A tryptophan at the start of a helix, just beyond a short loop, was the most distinctive residue of this site on a hydrogenase expression/formation protein from Gammaproteobacteria. The rest of the site was largely helical, with hydrophobic side chains set among charged ones. All structures and outcomes described here came from model predictions, and none from experiments.

Target sequence: MPSPLVERLIEELNYPHLSEENFESFIQKEEFSVLFLTEQPKQFPESNDVAVILPELIKAFPKLTPAVVSTDYERELRGRYNFRAYPALVFLKQGKYLGDITKVRNWDEYMSMISDLLSKEPTCDPGIGTPVVFNPGPASCGH

Starting binder, a minibinder of 65 residues: SYEMIREEIKVLRRLYERGEFPNLLKVIAKKIREELKEYPDFKDLVEDFEELYKDLEKYFKENSQ

Predicted structure:
């Protein structure tokens, strides 16, 4: 169950709540998105820390569209984006992987890391393995 | 709600103890104070917050130099 601070993101700040049904359409529609994965905040209290930090990150990087991942969908995305710790912020450009930031970071670290992520070319999803470059056509992510 | 504000005070305390968020701590503290004005009956949370805020004022002074 999400914590009251995570629920505030969805209910008061109107962050999209992503599950299997709406995930792909959301990430393809948004130029830049950041996905918030919390696991169980009772076991990972730092998820509450990031829940308080994230709105301030969006103010600093207004190109990002934030969303909260539904807890019953998080395991699927952990495999897809191959991050190893919670809480996790996963950054995408037009549905493709830019990178992730796990755990709580210092403010200057967020500023540096997110700035770098937003300047990168996206890659194929890391959870399928190392991307293999095949160029038979556009948007190819051969594994 | 009471649980939300309680958890938010815990977040403020943990971030303060980490020591790398001077401007963010000010933003969070202001928000908690505004929230507590709407719930004056949450006296234990008001007391916890004000005790923490005394430490934050010292921290803010050290980071303004």

The binder's first helix lay along target P4, L5, R8 and the stretch from P45 to V52. A binder loop met target V104 to N106, and the second helix reached V52, I53, E56 and the tryptophan, W107. Each trial changed the best design so far, called the parent.

## Trial 1: positions 7 and 21

Changing E to D at position 7 in the first helix, along with F to D at position 21 in the loop, was predicted to be advantageous. Binder D7 kept the contact with target L5 and added a salt bridge to R8, while binder E8 lost its own bridge to that arginine. Binder F21 had rested against target V104, R105 and N106; D21 kept N106 and hydrogen-bonded to the backbone of W107. Neither change could be credited alone, and both passed into the new parent.

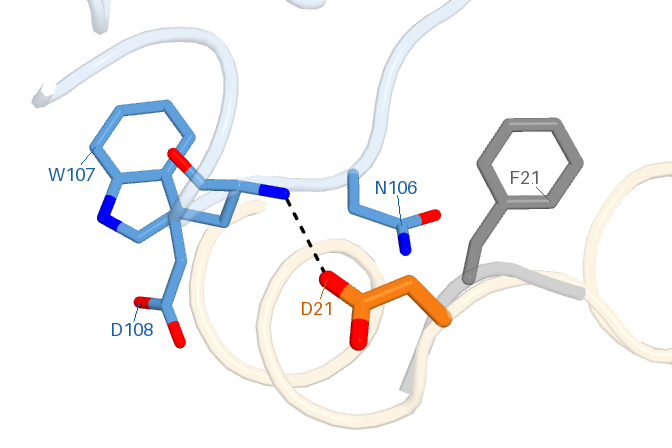
F to D at position 21 near target N106, W107 and D108, with the old binder laid onto the new pose, the old side chain gray, the new one orange and target residues blue. Here and below, any dashes link polar atoms that lie close in one sampled model; the discussion ignores those that don't recur across predictions.

## Trial 2: position 7

With D to L at position 7, the design came out far behind in the prediction. Binder D7 had touched target L5 and paired with R8, whereas the leucine variant had no reliable pose. Losing an acid beside the arginine was a plausible cause.

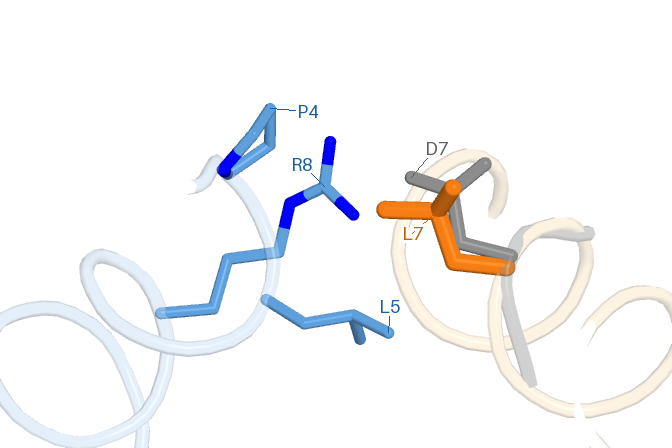
D to L at position 7 near target P4, L5 and R8, with the variant laid onto the parent's pose.

## Trial 3: position 8

E to D at position 8, in the first helix, was predicted to be tolerated, with no real gain. The shorter acid traded contact with target V52 for a salt bridge to R8. Binder E35 also paired with that arginine, but binder K31 brought a like charge close to it. The parent stayed.

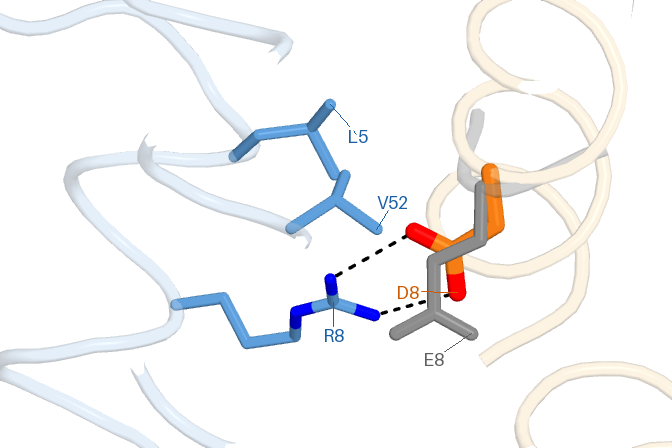
E to D at position 8, with target L5, R8 and V52.

## Trial 4: position 4

The prediction stayed about level after M to Q at position 4, early in the first helix. Like methionine, glutamine lay against target R8, and its amide added a hydrogen bond there. That bond brought no evident benefit, so the change was not kept.

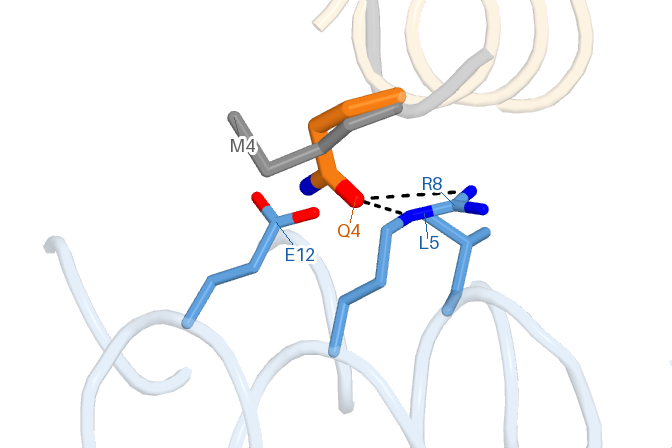
M to Q at position 4, with target L5, R8 and E12.

## Trial 5: position 8

E to L at position 8 left the design about as likely to bind, by the model. Leucine kept the contact with target V52 and added L5, a natural hydrophobic partner. However, the pose shifted, and binder D21 lost its hold on target N106 and W107. Gains and losses may have cancelled, and the parent was retained.

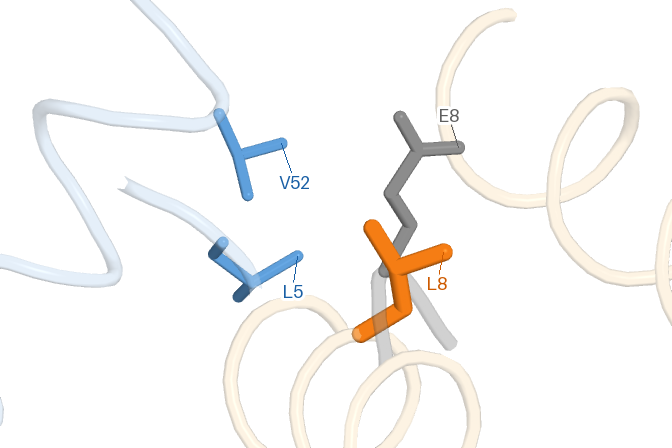
E to L at position 8, with target L5 and V52.

## Trial 6: positions 23 and 24

Two changes in the second helix, N to M at position 23 and L to Y at position 24, were together predicted to be severely damaging. Binder N23 had only grazed target W107 and D108, and M23 found no lasting partner. Binder Y24 kept leucine's contacts with target I53 and W107 and reached E56, but the pose moved and binder D21 lost N106 and W107. The bulky ring may have displaced the binder, although its effect was not isolated.

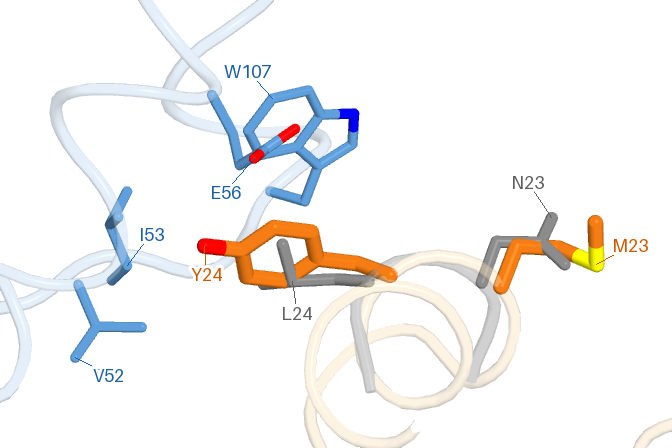
L to Y at position 24 and N to M at position 23, with target V52, I53, E56 and W107 and the old binder laid onto the new pose.

## Trial 7: position 31

K to H at position 31, in the second helix, made the design less likely to bind, by the model. Lysine had lain against target V52 and E56 and formed a salt bridge with the latter. Histidine kept only E56, through packing and a hydrogen bond. A shorter, mostly uncharged side chain was probably a poorer partner for that acid.

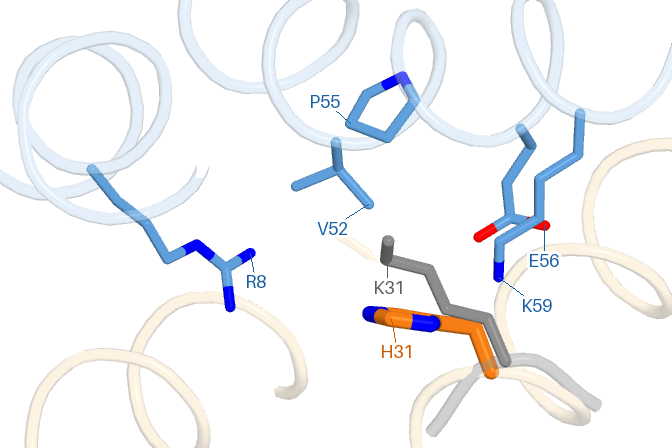
K to H at position 31, with target R8, V52, P55, E56 and K59.

## Trial 8: position 20

After E to Q at position 20, in the loop, the design came out ahead in the prediction. Glutamate had made no lasting contact. Glutamine settled against target N106 and hydrogen-bonded to the backbone of R105 and W107. Unlike a carboxylate, an amide can donate hydrogen bonds as well as accept them, which probably suited this exposed backbone. Binder D21 gave up its N106 contact and its bond to W107, while binder M4 and E8 gained contact with target L5. This design became the parent.

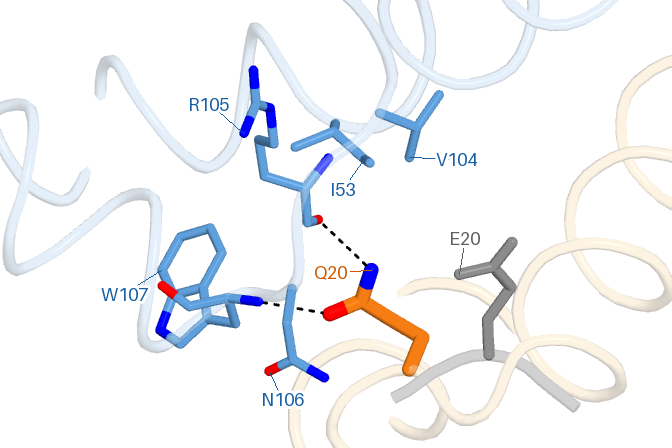
E to Q at position 20, with target I53, V104, R105, N106 and W107.

## Trial 9: positions 7 and 14

Pairing D to H at position 7 with R to K at position 14, both in the first helix, was predicted to be damaging. Binder D7 had no bridge to target R8 in this parent, and H7 touched L5 just as D7 had. Binder K14 kept the salt bridge to target D49 but lost arginine's packing and backbone hydrogen bond at P45. The broader guanidinium group may have mattered, though either change could have been responsible.

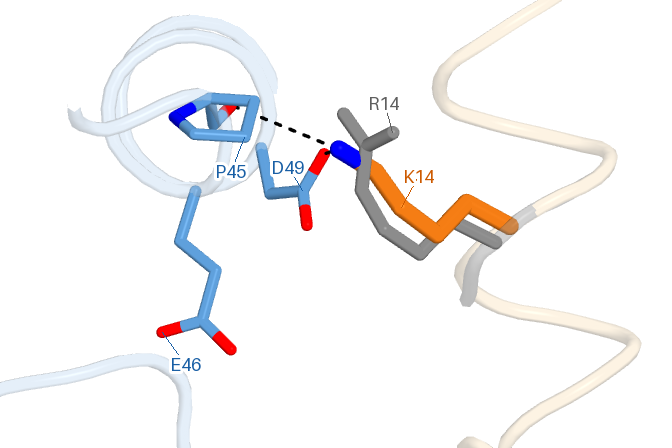
R to K at position 14, with target P45, E46 and D49.

## Trial 10: positions 27 and 41

V to I at position 27 and D to G at position 41 together made little difference to the prediction. In the second helix, binder I27 leaned on target E56 as valine had. Position 41, in a loop, had no stable contact before or after. Neither change was carried forward.

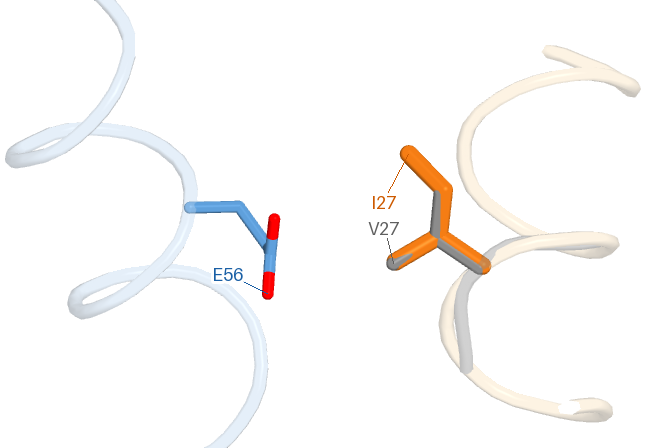
V to I at position 27, with target E56.

## Trial 11: positions 11 and 14

The design fell behind in the prediction with V to T at position 11 and R to F at position 14. In the middle of the first helix, binder V11 had sat against target N48, D49 and V52; the more polar threonine lost N48. Binder F14 only brushed target P45 and D49, without arginine's hydrogen bond or salt bridge. Those lost polar contacts were a likely cost, but the two changes were not tested separately.

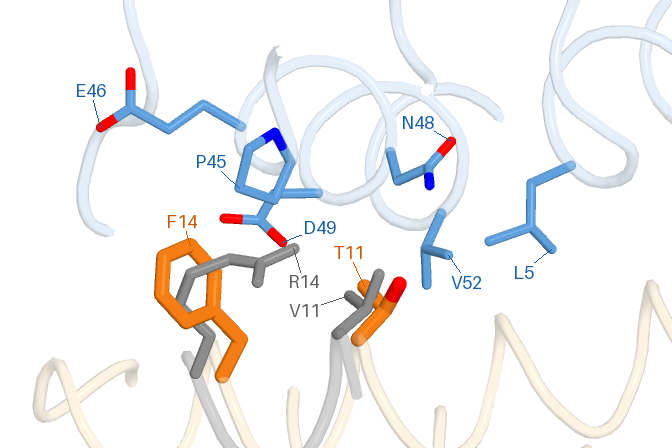
V to T at position 11 and R to F at position 14, with target L5, P45, E46, N48, D49 and V52.

## Trial 12: position 11

By the model, V to E at position 11 made binding less likely. Glutamate kept valine's neighbours and hydrogen-bonded to the backbone of target D49, but it also brought a negative charge close to that acid. Binder M4 and E8 lost contact with target L5. Repulsion and a poorer fit probably outweighed the new bond.

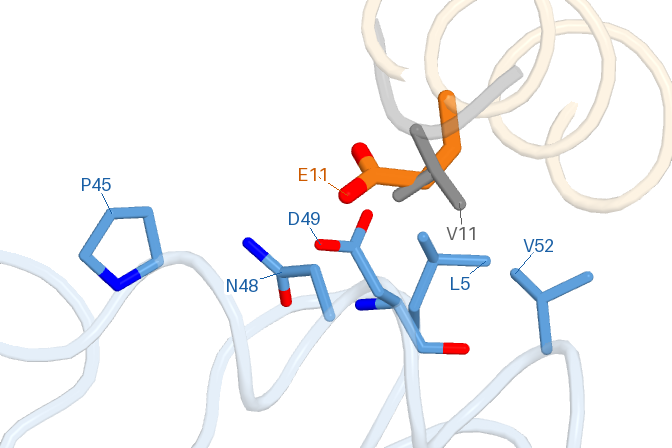
V to E at position 11, with target L5, P45, N48, D49 and V52.

## Trial 13: position 20

Q to L at position 20 put the design far behind in the prediction. Binder Q20 had bonded to the backbone of target R105 and W107, whereas leucine, with no polar group, merely skimmed V104 and N106. Considered alongside the earlier glutamate, this suggested that the position needed a neutral side chain able to form hydrogen bonds.

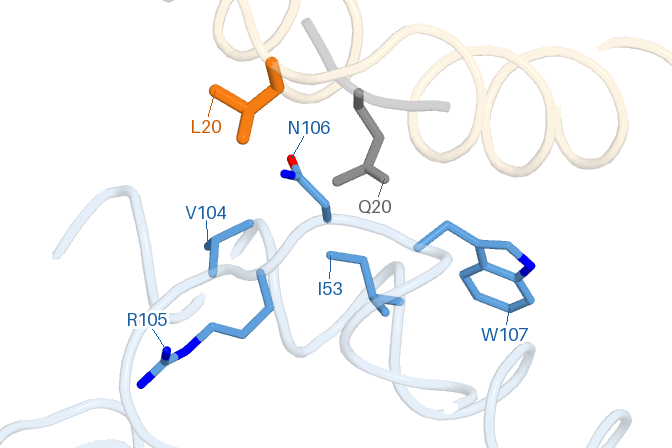
Q to L at position 20, with target I53, V104, R105, N106 and W107.

## Trial 14: position 24

The change of L to H at position 24 was predicted to be damaging. Histidine met the same target residues as leucine, I53, E56 and W107, so the local contacts did not explain the result. A polar ring may have suited this largely hydrophobic patch less well. Elsewhere, binder R18 left its salt bridge with target E46 for V104.

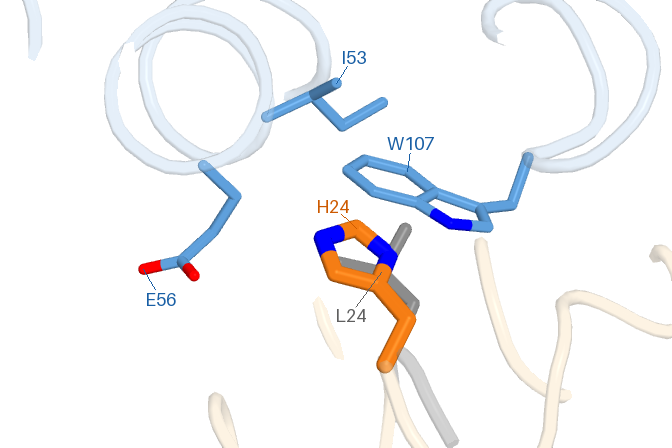
L to H at position 24, with target I53, E56 and W107.

## Trial 15: positions 15 and 35

With L to D at position 15 and E to K at position 35, the design was much less likely to bind, by the model. Binder L15, in the first helix, had rested on target D49 and I53, and binder E35, in the second, had paired with target R8. The variant could not be placed with confidence. Each change risked setting like charges together, at D49 and R8 respectively, but their shares of the loss were unknown.

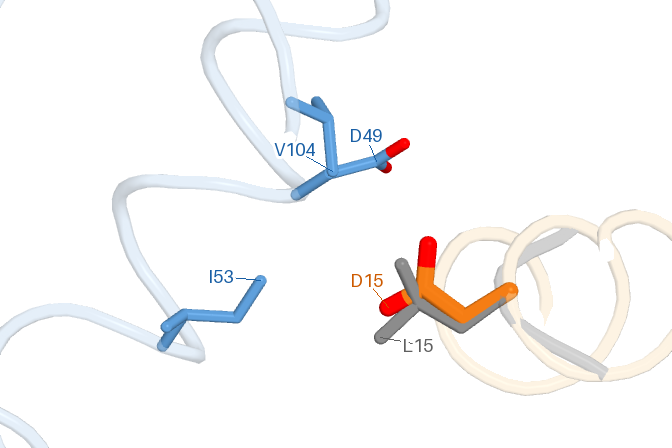
L to D at position 15 near target D49, I53 and V104, with the variant laid onto the parent's pose.

## Trial 16: position 18

R to K at position 18, at the end of the first helix, was predicted to be tolerated. Lysine preserved the salt bridge with target E46, suggesting that either positive side chain could serve. With no advantage, the parent remained.

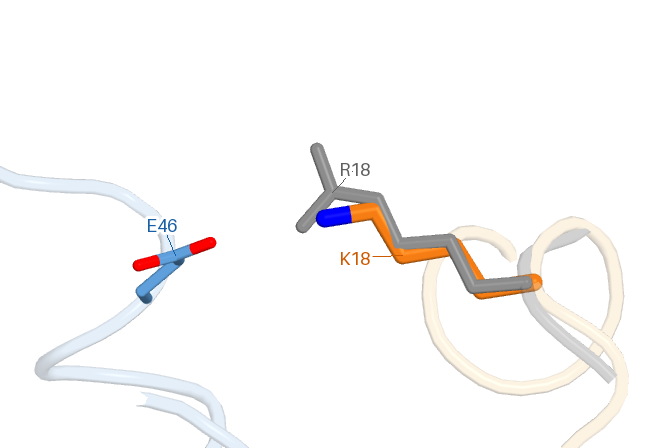
R to K at position 18, with target E46.

## Trial 17: position 8

For E to S at position 8, the prediction was essentially unchanged. Binder E8 had touched target L5 and paired with R8, and serine hardly reached either. Since aspartate and leucine had also been neutral, this position appeared to contribute little. The change was not adopted.

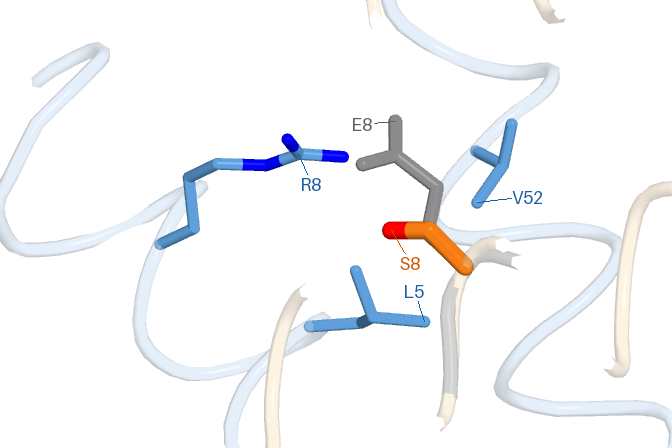
E to S at position 8, with target L5, R8 and V52.

## Trial 18: position 11

V to W at position 11 was predicted to be highly damaging. Tryptophan kept target N48 and reached L5, but lost valine's contacts with D49 and V52. The pose shifted, and binder M4 and E8 came away from target L5. The ring was probably too large for the space that valine had filled.

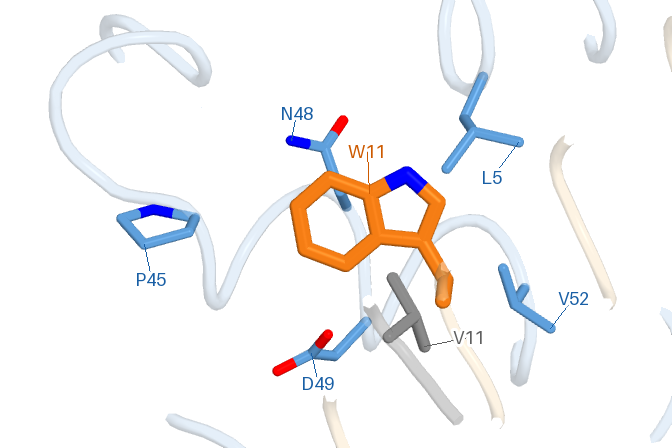
V to W at position 11, with target L5, P45, N48, D49 and V52.

## What the target wanted

The best design was the one from trial 8, carrying E to D at position 7, E to Q at position 20 and F to D at position 21. It came out far ahead of the start in the prediction, and its interface was modelled with confidence.

Final sequence: SYEMIRDEIKVLRRLYERGQDPNLLKVIAKKIREELKEYPDFKDLVEDFEELYKDLEKYFKENSQ

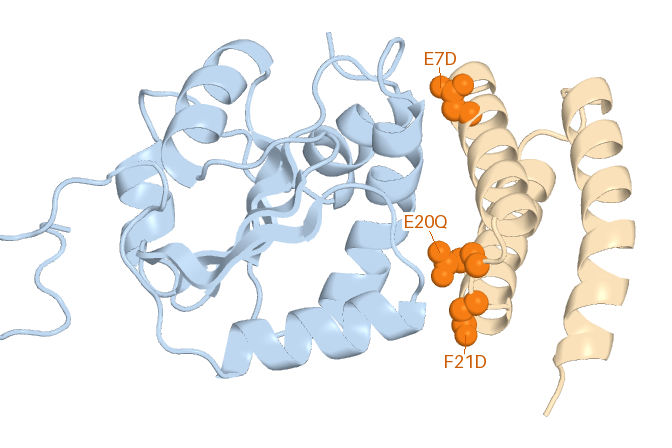
The whole final complex, with the target pale blue, the binder pale orange and the side chains that differ from the start as orange spheres.

The predictions favored a neutral amide at binder position 20, bonded to the backbone of target R105 and W107; this was the only gain traced to a single change. They also favored compact aliphatic side chains at the centre: binder V11 against target N48, D49 and V52, binder L24 against I53 and W107 and, on the evidence of a paired change, binder L15 against I53.

Around that centre, the predictions favored complementary charge: binder K31 for target E56, either R or K at binder position 18 for target E46, and probably binder R14 for target D49 and P45. Near target R8, they favored D over L at binder position 7 and, less certainly, an acid at position 35. Binder positions 4, 8, 27 and 41 accepted the replacements tried.

The predictions argued against bulk or negative charge at binder position 11, rings at position 24, histidine at position 31 and leucine at position 7 or 20.